# An antibody Fv against an ArsR/SmtB family transcription factor

The starting design was an antibody Fv that sat with both chains against a Microbacterium transcription factor of the ArsR/SmtB family.

Starting design: VH: QVQLVESGGGLVQPGGSLRLSCAASGLTFDFLYSNWVRQAPGKGLEWVSVISLIGKTNYADSVKGRFTISRHNSKNTLYLEMNSLRPEDTAVYYCARLYNEDNDNDSVWGQGTTVTVSS VL: DIQLTQSPSSLSASVGDRVTITCQASQDIDTELNWYQQKPGKAPKLLIYDATYLQTGVPSRFSASGSGTDFTFTISSLQPEDIATYYCQHEDYYPGYRWTFGGGTKVEIK

Target: MPGFVPTPLGENVEAAIDILGNRIRVAILGYLQAHGPALRGEIATALGLVPGTVSSQLGVLLDAGVITTDPPAEQIRPGSRVRYVAVPERIDHLYLTLGQALGVTVDR

All structures, and all judgments of stronger, weaker or unchanged binding, were computed rather than measured. Residues were numbered sequentially along each chain.

Heavy-chain CDR-H1 and CDR-H2 covered the target helix carrying S56, V60 and D63, while CDR-H3 reached the loop at target V50. The light chain placed acidic residues by target R40 and tyrosines against target V50, S55 and L62.

## The light-chain tyrosines

The first variant carried Y to M at light-chain position 53, where the ring had rested on target V50 and P51. This likely made the Fv neither tighter nor looser than its parent, the best design so far. Methionine found no lasting partner and some polar contacts elsewhere lapsed, suggesting that the interface had slack to spare.

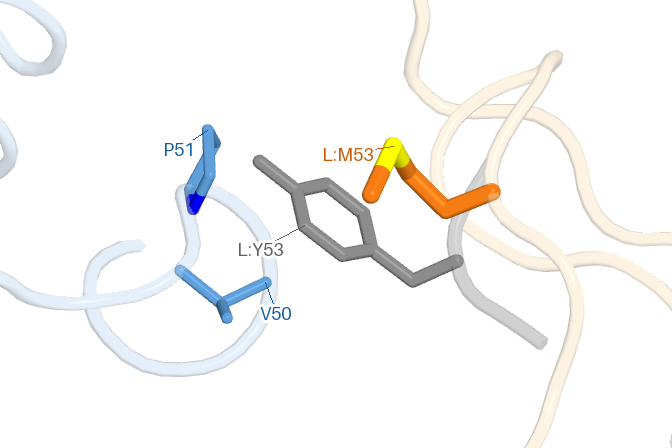
Light-chain Y to M at position 53, with the old side chain gray, the new one orange and target V50 and P51 blue. Only one of the repeated predictions is pictured each time, with dashes for its possible hydrogen bonds; the text goes by what most predictions agree on, which may be fewer bonds.

Next came Y to V at light-chain position 53 with Y to K at light-chain position 94, whose ring had lain against target L62, T69 and A73. The computed verdict was neutral. Valine made no consistent contact and lysine only grazed target L62 and I76, though new packing elsewhere may have compensated.

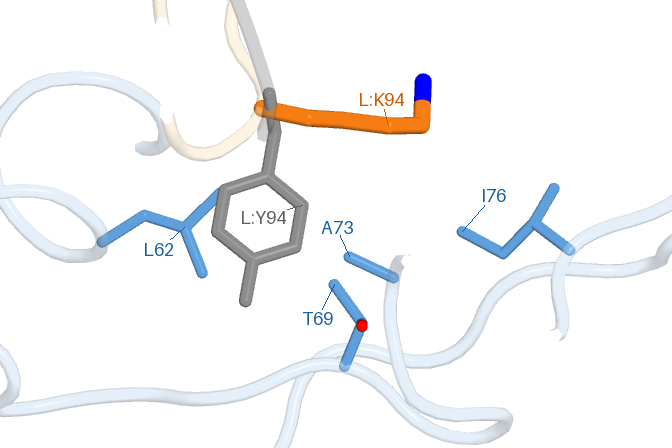
Light-chain Y to K at position 94, near target L62, T69, A73 and I76.

## The central helix and its flanks

Two heavy-chain substitutions followed, Y to V at position 33 and D to T at position 104. The tyrosine had packed against target G59 and V60 and hydrogen-bonded to their backbone, while the aspartate had only brushed target T53. The modelled interaction lost much of the parent's strength. No reliable binding mode emerged; losing the ring seemed the likelier cause, but neither change was isolated.

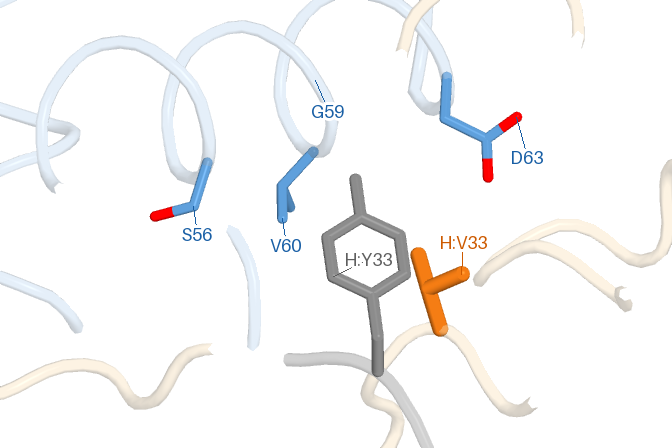
Heavy-chain Y to V at position 33, near target G59 and V60.

S to L at heavy-chain position 52, a hydrogen-bond partner of target D63, was paired with Y to L at light-chain position 94, beside target L62. In the screen, the pair was predicted to weaken binding greatly. The Fv could not be placed with confidence, perhaps because leucine brought nonpolar bulk to a carboxylate that had met a small hydroxyl.

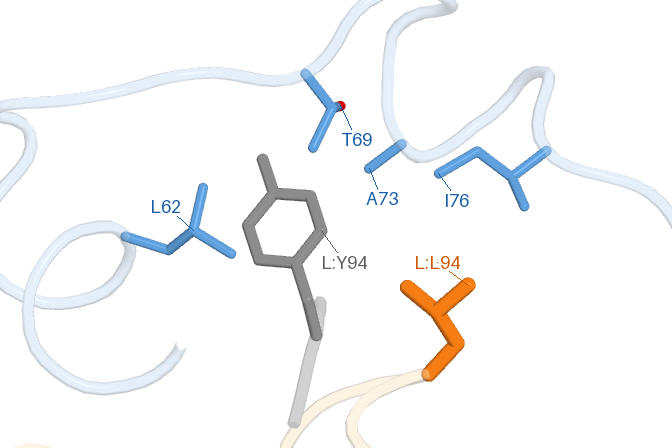
Light-chain Y to L at position 94, overlaid on the parent's pose near target L62 and T69.

Y to L at light-chain position 94 returned with N to D at heavy-chain position 100, whose amide had hydrogen-bonded to target S56 and Q57. The variant was expected to bind about as tightly as the parent. Aspartate bonded to target N22 instead, and leucine kept the hydrophobic contact with target L62. This tolerance pointed to heavy-chain position 52 as the source of the preceding loss.

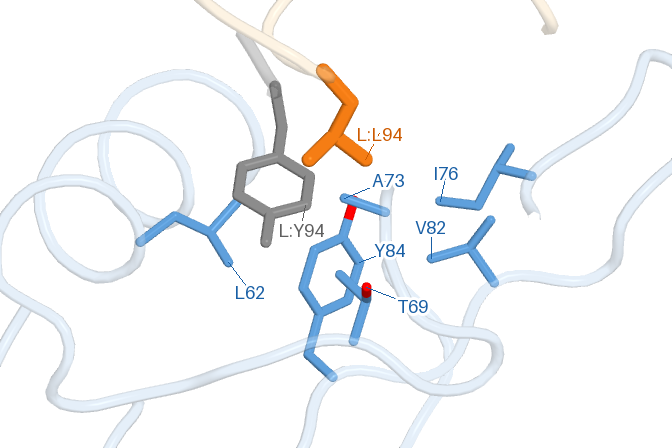
Light-chain Y to L at position 94, near target L62, I76 and Y84.

N to W at heavy-chain position 105 enlarged a residue that had skimmed target G52, T53 and S56. The prediction came back neutral. Tryptophan settled against target T53 and heavy-chain D102 gained a salt bridge to target R23, so there appeared to be room for bulk but little reward.

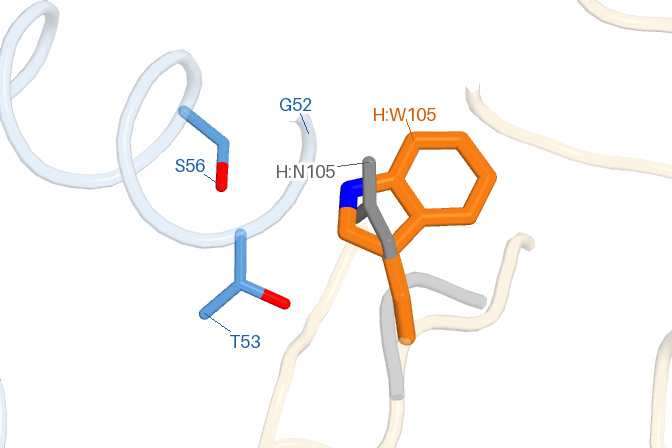
Heavy-chain N to W at position 105, near target G52, T53 and S56.

Y to G at heavy-chain position 33 took the ring off target G59 and V60, while K to R at heavy-chain position 56 changed a residue that had touched target D63 and bonded to its backbone. The computed interaction lost strength against the parent. Arginine formed a salt bridge with target D63, but glycine held nothing steadily. The charge pair probably could not repay the missing aromatic surface.

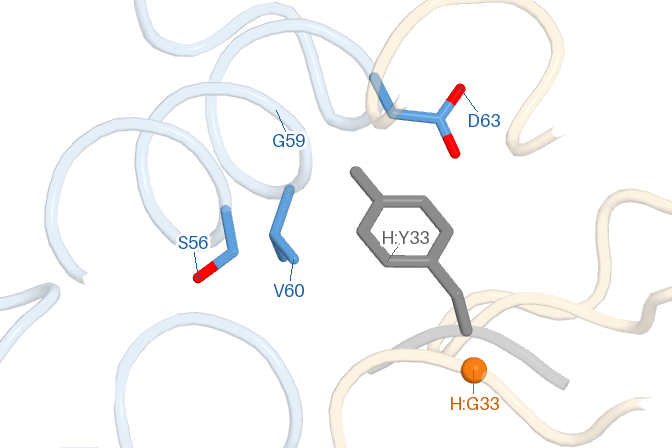
Heavy-chain Y to G at position 33, near target G59 and V60.

N to S at heavy-chain position 103 was combined with Y to M at light-chain position 53. Both old residues had lain against target V50, and the asparagine had also bonded to its backbone and touched target L49. Binding was predicted to weaken. Serine kept only a main-chain hydrogen bond to target T53, and light-chain Y49 and D50 lost packing nearby. Since methionine alone had been tolerated, the shorter serine, or the two changes together, probably loosened the hold on this loop.

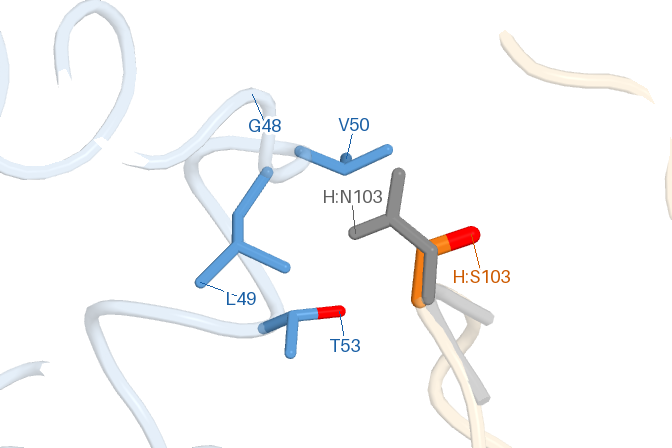
Heavy-chain N to S at position 103, near target L49, V50 and T53.

L to R at heavy-chain position 32, which had nestled against target S56, Q57 and V60, came with Y to K at light-chain position 94. Together they likely made a far looser binder. No dependable complex was obtained. The lysine had been tolerated before, so suspicion fell on forcing a long, charged arginine into leucine's packing site.

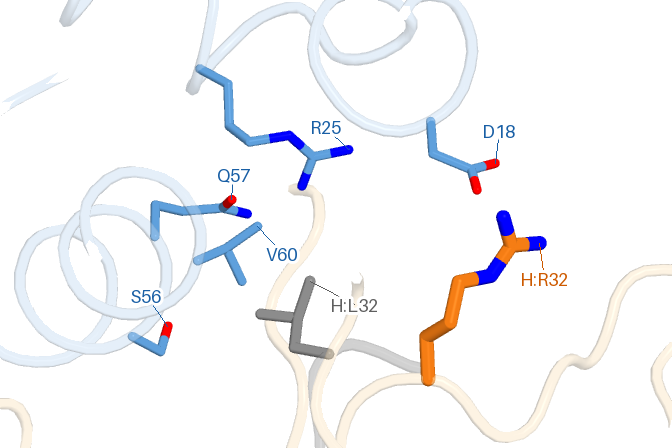
Heavy-chain L to R at position 32, overlaid on the parent's pose near target S56, Q57 and V60.

D to N at heavy-chain position 104 removed a charge in glancing contact with target T53. The computed verdict was a gain, and this variant replaced the starting design as the parent. Asparagine still only brushed that threonine, while heavy-chain L53 gained packing against target D18. The local contacts did not explain the improvement.

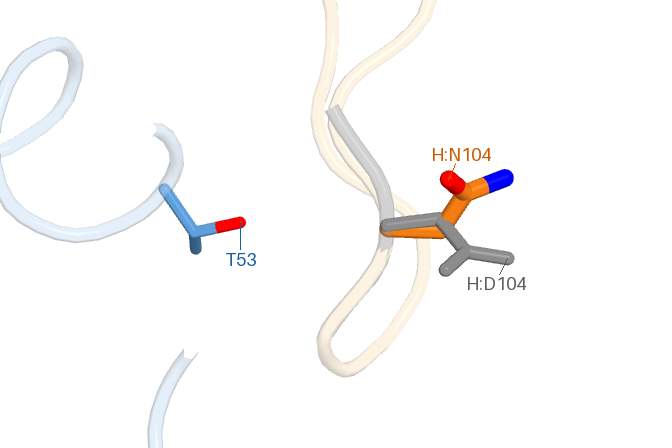
Heavy-chain D to N at position 104, near target T53.

Y to T at heavy-chain position 33 replaced the ring over target G59 and V60, with no accompanying change. The predicted interaction fell far below the parent's strength, and no trustworthy pose remained. This isolated the tyrosine's importance: like valine and glycine, threonine presumably could neither cover the helix nor reach its backbone.

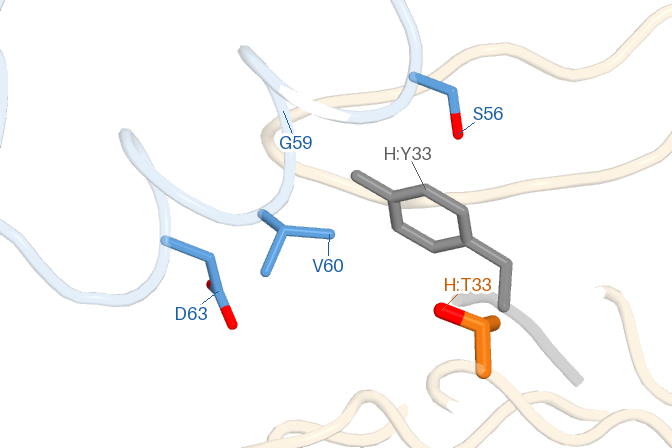
Heavy-chain Y to T at position 33, near target G59 and V60.

K to H at heavy-chain position 56 again altered the lysine lying against target D63. The screen predicted essentially unchanged binding, and the parent stayed. Histidine both packed against and hydrogen-bonded to that aspartate, suggesting that another polar side chain could serve.

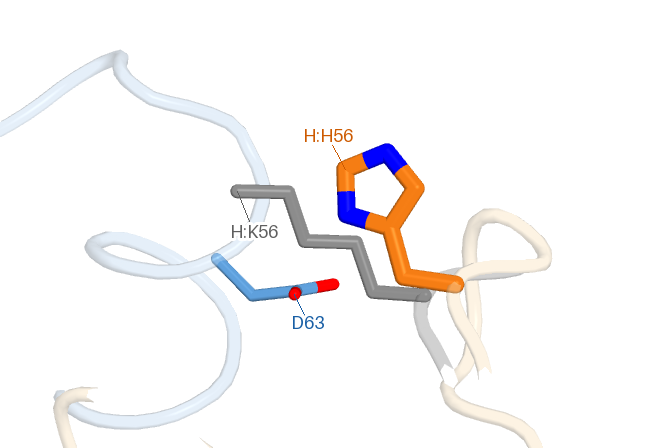
Heavy-chain K to H at position 56, near target D63.

## The target surface from D18 to R25

D to E at heavy-chain position 30 and N to Q at heavy-chain position 105 each added one methylene. The aspartate had formed a salt bridge with target R25, and the asparagine had scarcely reached target S56. The pair likely made a tighter binder, and both were carried forward. Glutamate kept the bridge and added a hydrogen bond to target N22, while glutamine bonded to target S56. Longer reach plausibly helped, though the credit could not be divided.

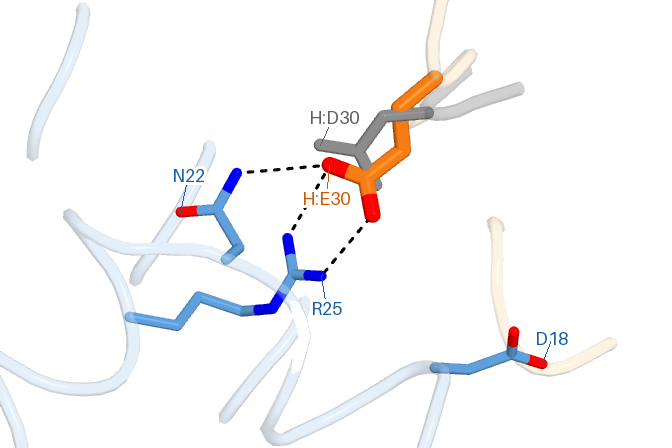
Heavy-chain D to E at position 30, near target D18, N22 and R25.

I to F at heavy-chain position 54, which had touched target D63 and A64, accompanied R to Y at light-chain position 98, which had no stable target contact. The predicted verdict was a gain, making this the new parent. Phenylalanine spanned target D18, I19, V60 and A64, and light-chain Y94 gained a hydrogen bond to target Y84. A ring bridging two helices offered a plausible reason, although light-chain Y98, still without a steady partner, could have helped indirectly.

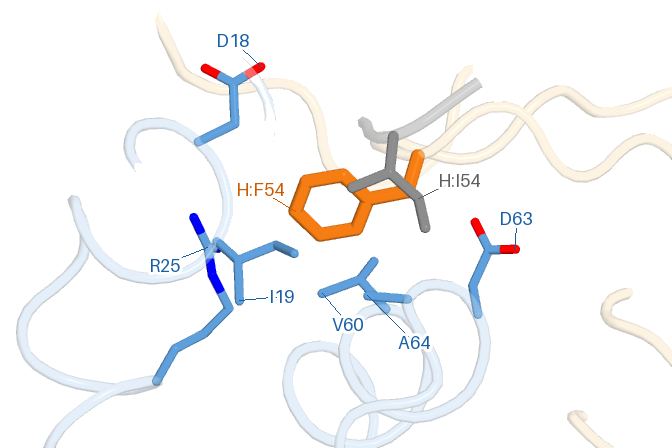
Heavy-chain I to F at position 54, near target D18, I19, V60 and A64.

## Around target D63 and light-chain CDR-L3

L to T at heavy-chain position 32 and S to E at heavy-chain position 52 changed partners of target V60 and D63, respectively. The modelled interaction lost a great deal of strength against the parent. Its geometry was too uncertain to read, but reduced hydrophobic packing and repulsion between carboxylates were both plausible causes.

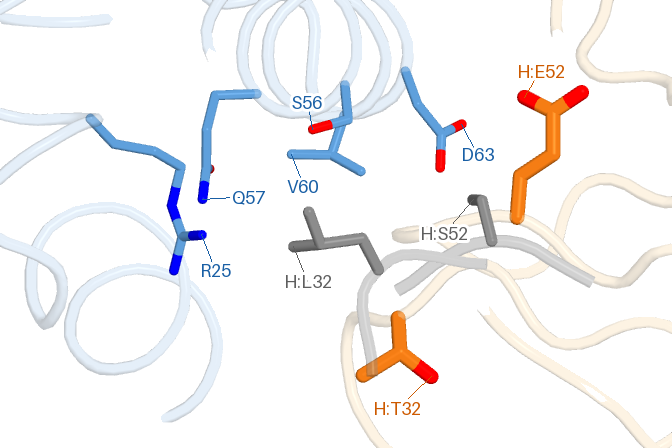
Heavy-chain L to T at position 32 and S to E at position 52, overlaid on the parent's pose near target V60 and D63.

K to S at heavy-chain position 56, beside target D63, was joined by Y to H at light-chain position 94, then touching target L62, T69, I76 and Y84. Binding was predicted to stay about the same, and neither was kept. Serine hydrogen-bonded to target D63, while histidine retained packing with target I76 and the bond to target Y84, apparently enough to stand in.

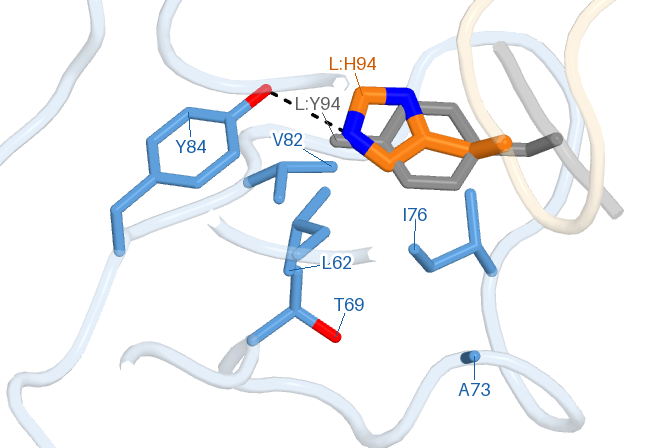
Light-chain Y to H at position 94, near target L62, I76 and Y84.

F to S at heavy-chain position 54 removed the ring between target I19 and V60, and Y to L at light-chain position 93 removed one lying along target S55, S56 and G59. The result was likely a looser binder than the parent. Serine contacted only target D63, with a hydrogen bond, and leucine only target S56. Lost aromatic coverage at either site could have been responsible.

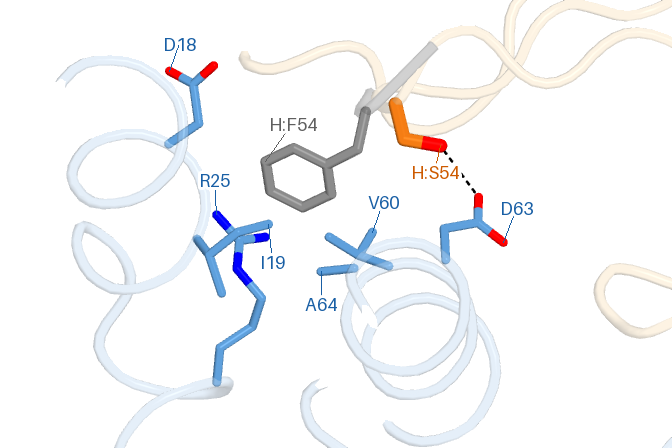
Heavy-chain F to S at position 54, near target I19, V60 and D63.

## The whole interface

The best design was the variant that introduced heavy-chain F54 and light-chain Y98, having inherited heavy-chain E30, N104 and Q105. It was predicted to bind far better than the start, with a confidently modelled interface.

Final design: VH: QVQLVESGGGLVQPGGSLRLSCAASGLTFEFLYSNWVRQAPGKGLEWVSVISLFGKTNYADSVKGRFTISRHNSKNTLYLEMNSLRPEDTAVYYCARLYNEDNNQDSVWGQGTTVTVSS VL: DIQLTQSPSSLSASVGDRVTITCQASQDIDTELNWYQQKPGKAPKLLIYDATYLQTGVPSRFSASGSGTDFTFTISSLQPEDIATYYCQHEDYYPGYYWTFGGGTKVEIK

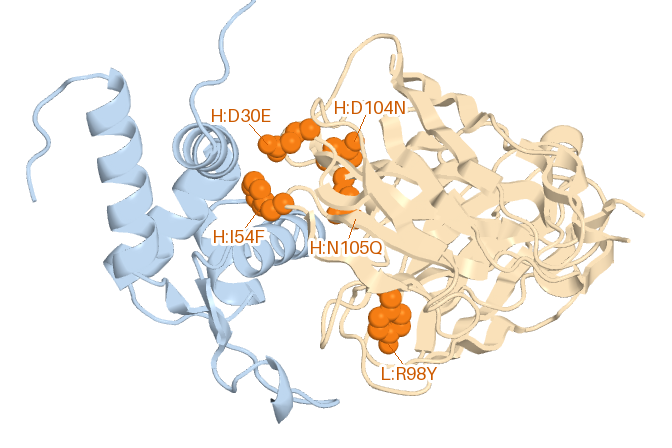
The final complex, with the target pale blue, the binder pale orange and side chains differing from the start as orange spheres.

The predictions favored a firm hold on the target helix from S56 to A64, through hydrophobic heavy-chain L32, aromatic heavy-chain Y33 and the small hydroxyl of heavy-chain S52. They also favored neutral amides at heavy-chain positions 103 and 104. Paired substitutions supported a ring at heavy-chain position 54, a long acid at 30 and a long amide at 105. Heavy-chain position 56 and light-chain positions 53 and 94 appeared more forgiving, while the light-chain acids facing target R40 went untested.

The changes to avoid, by these predictions, were shrinking heavy-chain Y33 and, on the less direct evidence of pairs, putting polar or charged residues at heavy-chain position 32, adding bulk or negative charge at heavy-chain position 52, shortening heavy-chain N103, or giving up the rings of heavy-chain F54 and light-chain Y93 together.